Scientist: The surface this binder covers is a patch of helices, strands and loops on a STAS/SEC14 domain-containing protein from Bacillales, with aromatic and aliphatic side chains set among charged ones. The binder is a 63-residue minibinder with three helices.

Target sequence: MRFLRIIVTKGDDSKLSKPNISTTVSGDIIVTRLIGKIKIDDVYEWFNDFEQVCQQFISEGRKYKLLVDRKGYTPDHFFVQKAWKDKFFNETILNHSKAIAFLLEEGEILNYLQQSNTKECVNFFDDYEQSVVWLNEYPI

Starting binder sequence: QPPSAAEEKLEKMMDELGLGDVPPEIERILERAFGSDEPQSEEALEEALRRIERIMRRARRRR

Folding the sequences together gives this model.
């Protein structure tokens, strides 16, 4: 593995602490990622990028679909969880979204969300390709 | 101080279940675990975890 293992302090510098933040566009699908051990400033940096992409669609009078990749998302503190939700569950962003696919780790929580979900325009996956297939089939 | 295994799992449940429809029963358990100014004992956190897991398993069996 080319990844350099640096012994870091116990604070926020663990081996899994470096976040992967990206927002990219594929047609009408916005793929947004905030992965790793996430601090409050990482949420703000992520949202700046994500919101800007959403606003580009909105300014053009376009709707989009969201692929929210949370596989490997590890919030550093409870307030980080709240901050992310306050930013993402934004009326303007969600009103311009035709569908949302959440990509989560396999497990009991994912299984429950899939079984309990009542919203036709929202779905939950552990597989990137399945999430993309579902989003592509969802009408814009 | 790292969180216990029970606390860590409960925090993950609170975060991820909040993406979907949370039964009021689970919501109340999580609110008691994290919404109070008073710290919860490890035993209380483990009991909260067991209660939530039972609720989730019962929902699976009914389907």
């Amino acid at each position: 593995m080319r990844f350099l293992r640096i012994i870091v302090t116990k604070g926020d510098d663990s081996k899994l602490s470096k976040p992967n933040i990206s927002t990219t566009v594929s047609g009408d699908i916005i793929v947004t990622r905030l992965i790793g051990k996430i601090k409050i400033d990482d949420v703000y940096e992520w949202f700046n990028d994500f919101e800007q992409v959403c606003q580009q669609f909105i300014s053009e009078g376009r709707k989009y679909k969201l692929l929210v990749d949370r596989k490997g998302y590890t919030p550093d503190h409870f307030f980080v969880q709240k901050a992310w939700k306050d930013k993402f569950f934004n009326e303007t962003i969600l009103n311009h979204s035709k569908a949302i696919a959440f990509l989560l780790e396999e497990g009991e929580i994912l299984n429950y969300l899939q079984q309990s979900n009542t919203k036709e325009c929202v779905n939950f996956f552990d597989d990137y390709e399945q999430s993309v297939v579902w989003l592509n089939e969802y009408p814009i | 101080q790292p969180p216990s295994a029970a606390e860590e799992k409960l925090e993950k449940m609170m975060d991820e279940l909040g993406l979907g429809d949370v039964p009021p029963e689970i919501e109340r358990i999580l609110e008691r675990a994290f919404g109070s100014d008073e710290p919860q004992s490890e035993e209380a956190l483990e009991e909260a975890l067991r209660r939530i897991e039972r609720i989730m398993r019962r929902a699976r069996r009914r389907r």

Colleague: Every structure and effect here comes from a computer model's assessment of the interface, not from measurement. At the start, the binder's first helix lies against target F78, W84 and I109, and its third runs along target Y112 and Q115. Each round is compared with the parent sequence, the best design so far.

Scientist: Do K12W, D21M and R60N improve or worsen binding?

Colleague: They are predicted to worsen it greatly. In the parent sequence, K12 rests on target I109, loop residue D21 hydrogen-bonds to target T118, and R60 lies against target Q115. All three charges go, but the variant has no reliable placement to show which change matters.

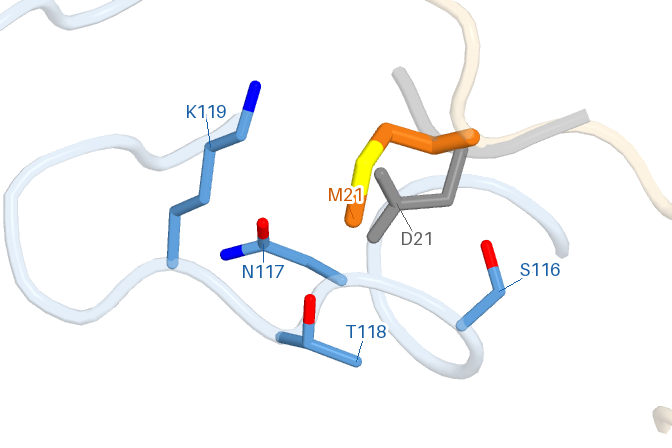
D21M overlaid on the parent pose near target T118 and K119, with the old side chain gray, the new one orange and target residues blue. Only one of the repeated predictions is pictured each time, with dashes for its possible hydrogen bonds; the text follows the consensus of the predictions, so the two can differ.

Scientist: Say what D15S, D21P and I52V do to the interaction.

Colleague: They loosen it, as modelled. On the first helix, D15 forms a salt bridge with target R70. Uncharged serine instead bonds to R70 through its backbone and touches target Y73 and P75. P21 trades the bonds to target T118 for one to Y112, and position 52 stays out of contact. Binder E11 and M14 also lose backbone bonds, suggesting that the helix shifts.

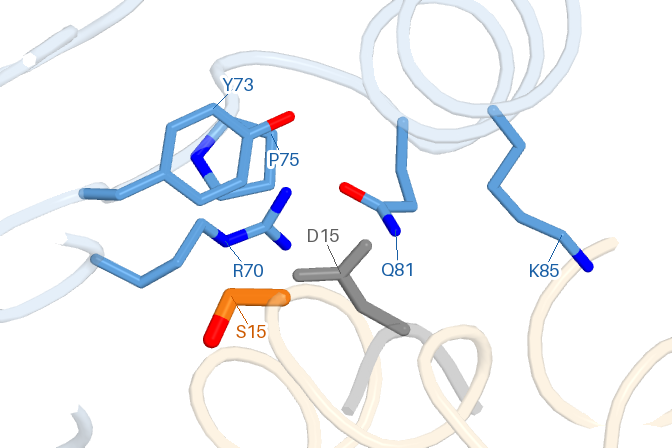
D15S among target R70, Y73, P75 and Q81.

Scientist: True or false: K9N, L19V and D21A strengthen binding.

Colleague: False; predicted binding gets far weaker, with no dependable pose. Binder L19 sits in a largely hydrophobic pocket formed by target R70, W84, F89, F102 and L104, which the shorter valine may fit poorly. However, alanine also removes the carboxylate that D21 offers target T118. K9 has no steady contact to lose.

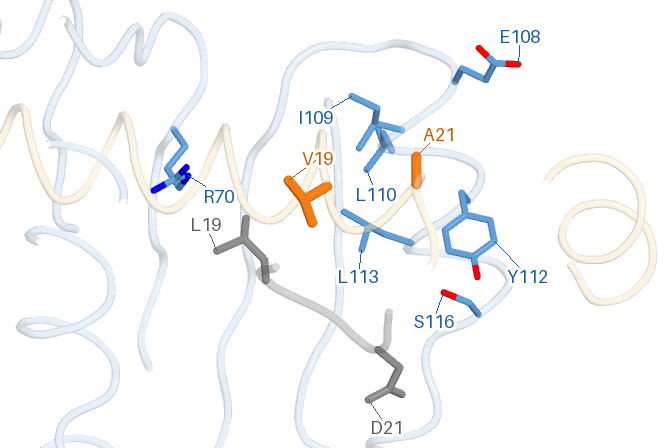
L19V and D21A overlaid on the parent pose, with target R70, I109, Y112 and L113.

Scientist: Classify the effect of M14Y, G18S and E53R on affinity: enhancing, neutral or detrimental?

Colleague: Enhancing, in the prediction, so all three enter the parent sequence. Y14 keeps methionine's contact with target F78 and adds Q81. Where glycine only grazes the surface, S18 hydrogen-bonds to target Q81 and leans on K85. On the third helix, R53 replaces a like charge near target E108 with a salt bridge. Any of these could offset the loss of binder D15's salt bridge to target R70.

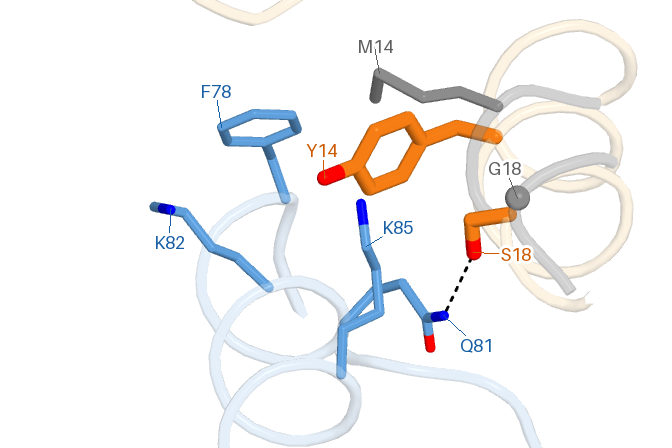
M14Y and G18S beside target F78, Q81, K82 and K85.

Scientist: Can you tell me whether L17F, L19V and R60E improve or worsen binding?

Colleague: They worsen predicted binding sharply. F17 still meets target I109 and Y112, and V19 keeps leucine's pocket neighbours while adding target F124. E60 nearly lets go of target Q115, and binder R63 slips off target S116. These modest differences don't explain so large a drop.

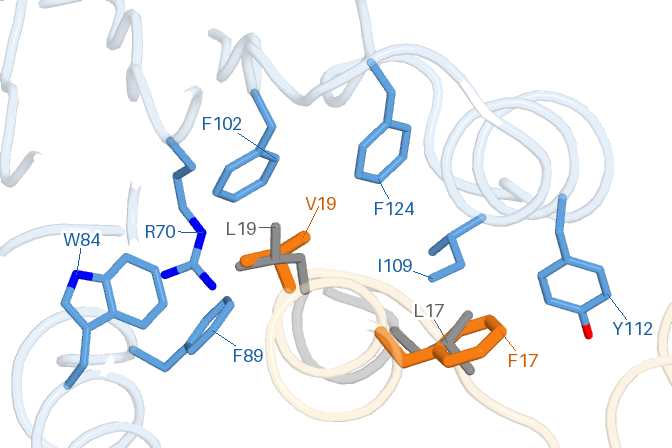
L19V and L17F with target W84, F102, I109, Y112 and F124.

Scientist: What do Y14W, E16W, R53N and M56Y do to the interaction?

Colleague: They are expected to loosen it severely, and no clear binding arrangement emerges. In the parent sequence, Y14 touches target F78 and Q81, E16 touches target I109, and M56 touches target Y112. Three bulkier side chains may crowd those sites, while asparagine cannot keep R53's salt bridge to target E108.

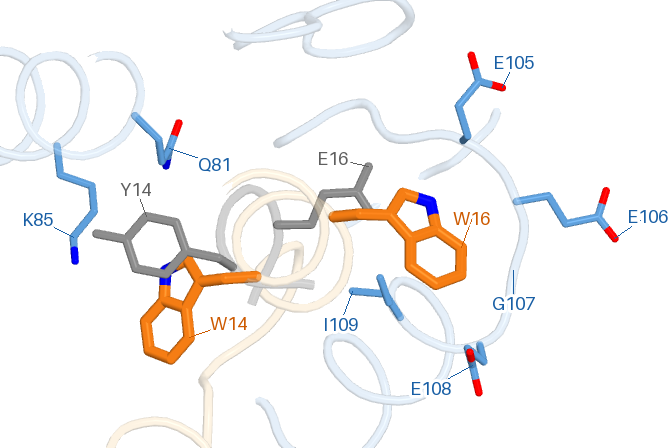
E16W and Y14W overlaid on the parent pose near target Q81, K85, E108 and I109.

Scientist: True or false: E16D, L17Y, R53W and R63A strengthen binding.

Colleague: False; computed binding is much weaker, and the pose is uncertain. Binder E16 and L17 both cover target I109, where a shorter acid and a large phenol may fit badly. The round also removes the arginines that pair with target E108 and bond to the target backbone at Q115 and S116.

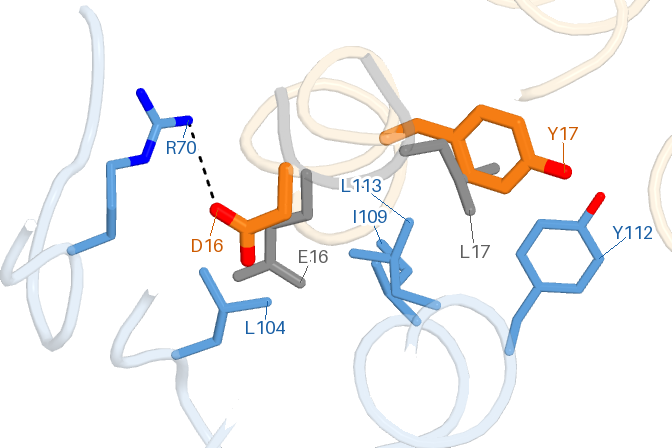
L17Y and E16D beside target L104, I109, Y112 and L113.

Scientist: Are Y14D, S18I, L19I and R60T enhancing, neutral or detrimental?

Colleague: Strongly detrimental to predicted affinity. Without a trustworthy pose, I can only infer why. The binder loses the ring against target F78, the hydroxyl beside Q81 and the long side chain along Q115. Isoleucine also branches closer to the backbone than L19 does, which may not suit the pocket at target W84.

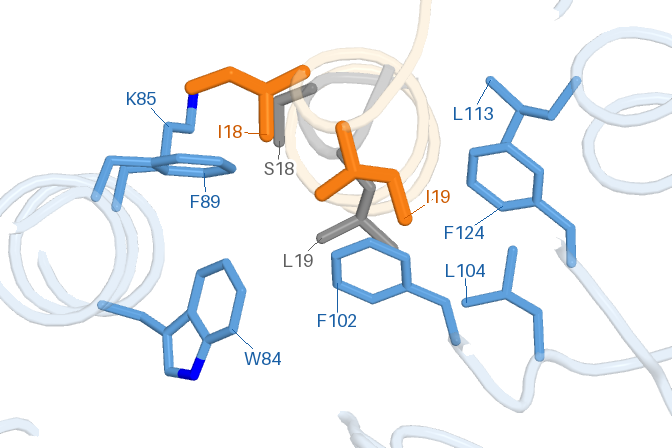
L19I and S18I with target W84, K85, F89 and F102.

Scientist: Can you tell me whether Y14K, R53N and A59W improve or worsen binding to the target?

Colleague: They worsen it greatly, by the prediction, with no settled pose. Lysine replaces the ring on target F78 with a positive charge near target K82 and K85, which might repel it. N53 gives up the salt bridge to target E108, and tryptophan adds considerable bulk where A59 just brushes target Y112.

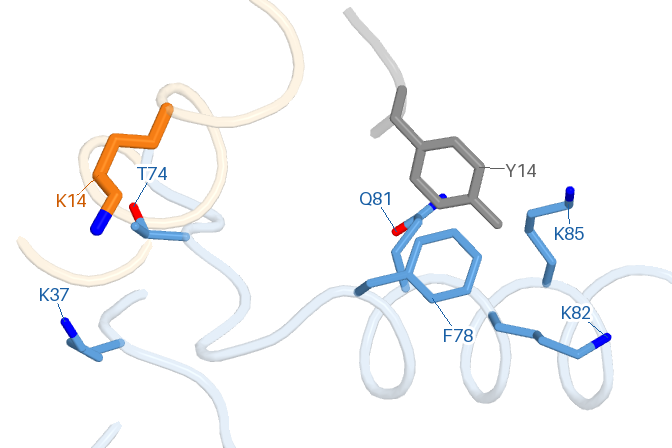
Y14K overlaid on the parent pose near target F78, Q81, K82 and K85.

Scientist: Say what D15Y, L19P and M56D do to the interaction.

Colleague: They loosen the modelled interaction drastically, leaving the new contacts unresolved. Tyrosine may be too large for D15's place against target P75 and Q81. Proline removes the leucine from the pocket and tends to disrupt helices, while aspartate puts a charge where M56 lies on target Y112.

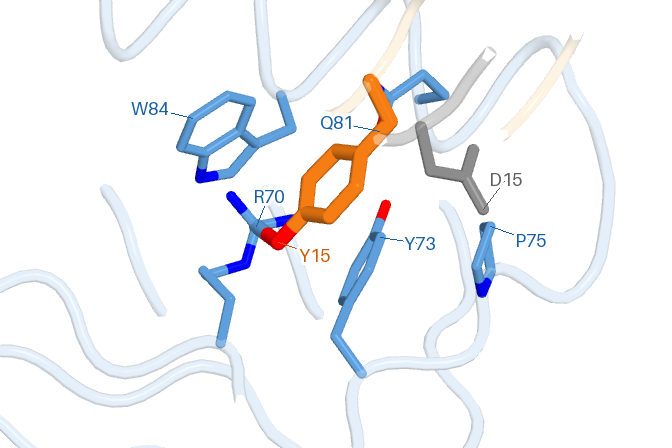
D15Y among target R70, Y73, P75, Q81 and W84.

Scientist: True or false: D15A, L30F, S36T and D37P strengthen binding.

Colleague: True, predicted binding improves, and all four carry forward. A15 keeps the backbone bonds to target R70 and Q81 and adds Y73 to its contacts with P75 and Q81. A small, nonpolar, helix-favoring residue plausibly suits that niche, though no round isolates it. On the second helix, F30 now skims target F78, while loop positions 36 and 37 stay off the target. Binder E11 also settles against target H77 and F78.

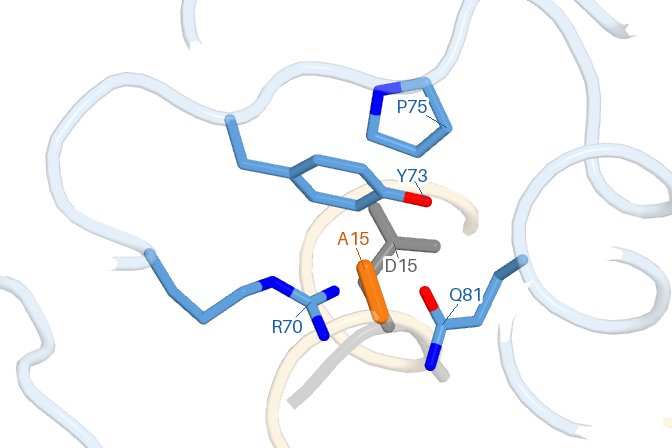
D15A beside target R70, Y73, P75 and Q81.

Scientist: How would you classify E8D, K12S and M56Y?

Colleague: As highly detrimental to computed affinity; the binder cannot be placed with confidence. In the parent sequence, E8 hardly reaches target K37, K12 bonds to the backbone of target Y73, and M56 nestles among target E108, I109 and Y112. Serine may be too short for that bond, and tyrosine less adaptable than methionine.

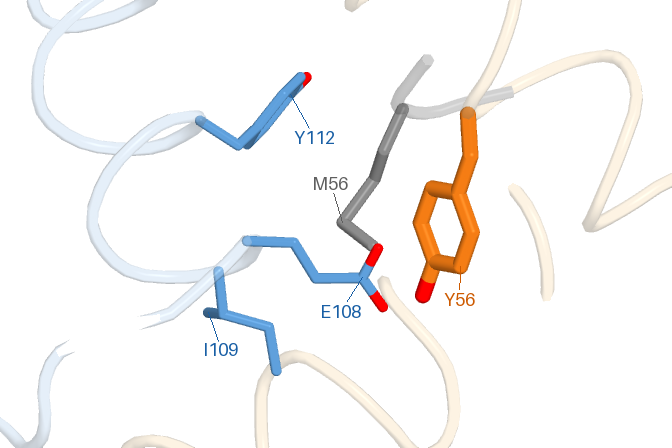
M56Y overlaid on the parent pose beside target E108, I109 and Y112.

Scientist: Do E11R, A15D, S18R and R63Q improve or worsen binding?

Colleague: They worsen it greatly in the model. R18 gives up serine's bond to target Q81 and brings a like charge close to target K85. D15 retains only alanine's contact with target Q81, and R11 keeps target F78 but loses H77. Binder Y14 also comes away from target F78, Q81 and K82. Closer contact between Q63 and target Q115 apparently cannot compensate.

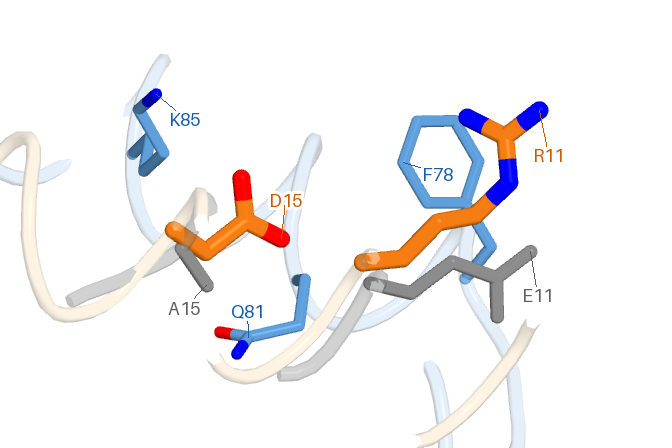
A15D and E11R near target F78, Q81 and K85, with the parent binder overlaid on the new pose.

Scientist: What do A59R, R60M and R63Q do to the interaction?

Colleague: They are predicted to tighten it, and all three join the parent sequence. Where alanine scarcely reaches target Y112, R59 lies against it and forms a hydrogen bond. R60 contacts only target Q115, whereas M60 spreads across N111, Y112 and Q115, bonding to the last through its backbone. Fuller coverage of this target helix may explain the gain. Position 63 remains marginal, and binder R57 takes over from R53 against target E108.

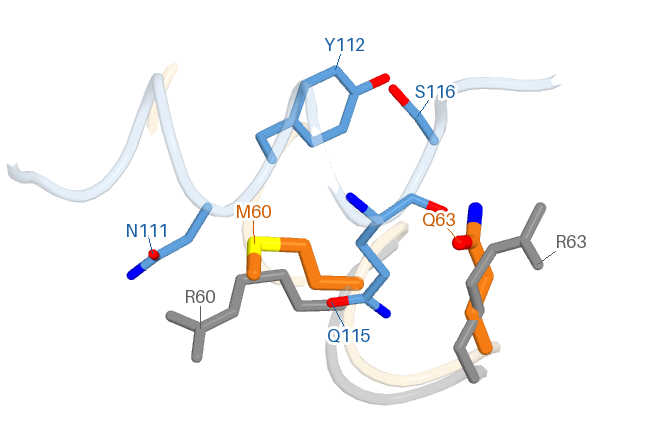
R60M and R63Q along target N111, Y112, Q115 and S116.

Scientist: True or false: E11Q, G35P and L49I strengthen binding.

Colleague: False; it is expected to get far weaker. Q11 still touches target H77 and F78 but loses glutamate's bond to the F78 backbone. Loop residue 35 gains contact with target F78, and position 49 still makes none. Binder E31 loses its salt bridge to target K82, perhaps because proline reshapes the nearby loop.

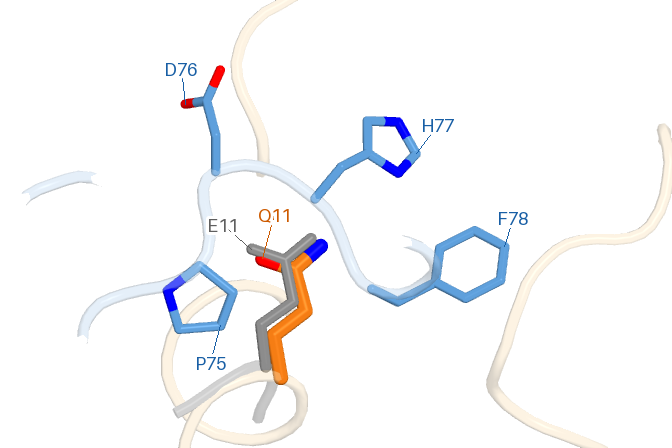
E11Q beside target P75, D76, H77 and F78.

Scientist: Classify A15N, E16Y and R57Y: enhancing, neutral or detrimental?

Colleague: Detrimental to predicted affinity, so the parent sequence stays. N15 loses alanine's backbone bond to target R70, while Y16 touches target L104 and I109 just as glutamate does. Y57 replaces a salt bridge to target E108 with a hydrogen bond, although binder R53 resumes that pairing. Binder E11 and K12 lose contacts too, suggesting a less well seated first helix.

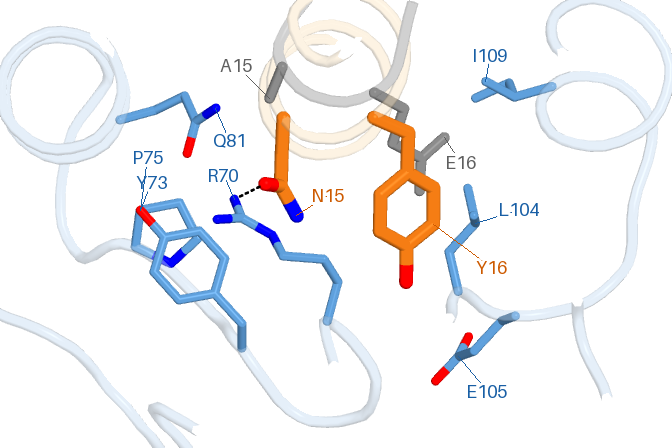
A15N and E16Y with target R70, Y73, P75, Q81, L104 and I109.

Scientist: Which design comes out best overall?

Colleague: The one carrying M14Y, D15A, G18S, L30F, S36T, D37P, E53R, A59R, R60M and R63Q. Its predicted binding is far better than the starting design's, and its interface is modelled with confidence.

Final binder sequence: QPPSAAEEKLEKMYAELSLGDVPPEIERIFERAFGTPEPQSEEALEEALRRIRRIMRRRMRRQ

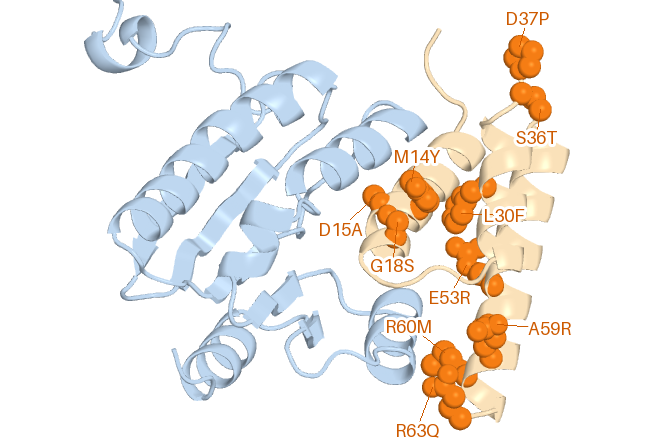
The whole final complex, with the target pale blue, the binder pale orange and the side chains that differ from the start as orange spheres.

Scientist: So what does this target want from a binder?

Colleague: The changes come in groups, so individual preferences are inferences. On the binder's first helix, the predictions favor tyrosine at 14 against target F78, alanine at 15 beside target Y73 and P75, and a small hydrogen-bonding residue at 18 for target Q81. They favor keeping leucine at 17, on target I109 and Y112, and at 19, in the pocket of target R70, W84 and F102.

On the third helix, they favor flexible methionines at 56 and 60 and arginine at 59 around target Y112, plus an arginine within reach of target E108. Binder E11, K12, D21 and E31 supply hydrogen bonds and salt bridges around this core.

The predictions disfavor designs with valine, isoleucine or proline at 19, aromatics at 16, 17 or 56, polar or bulky replacements for alanine at 15, or a positive charge at 14 or 18, close to the target's lysines.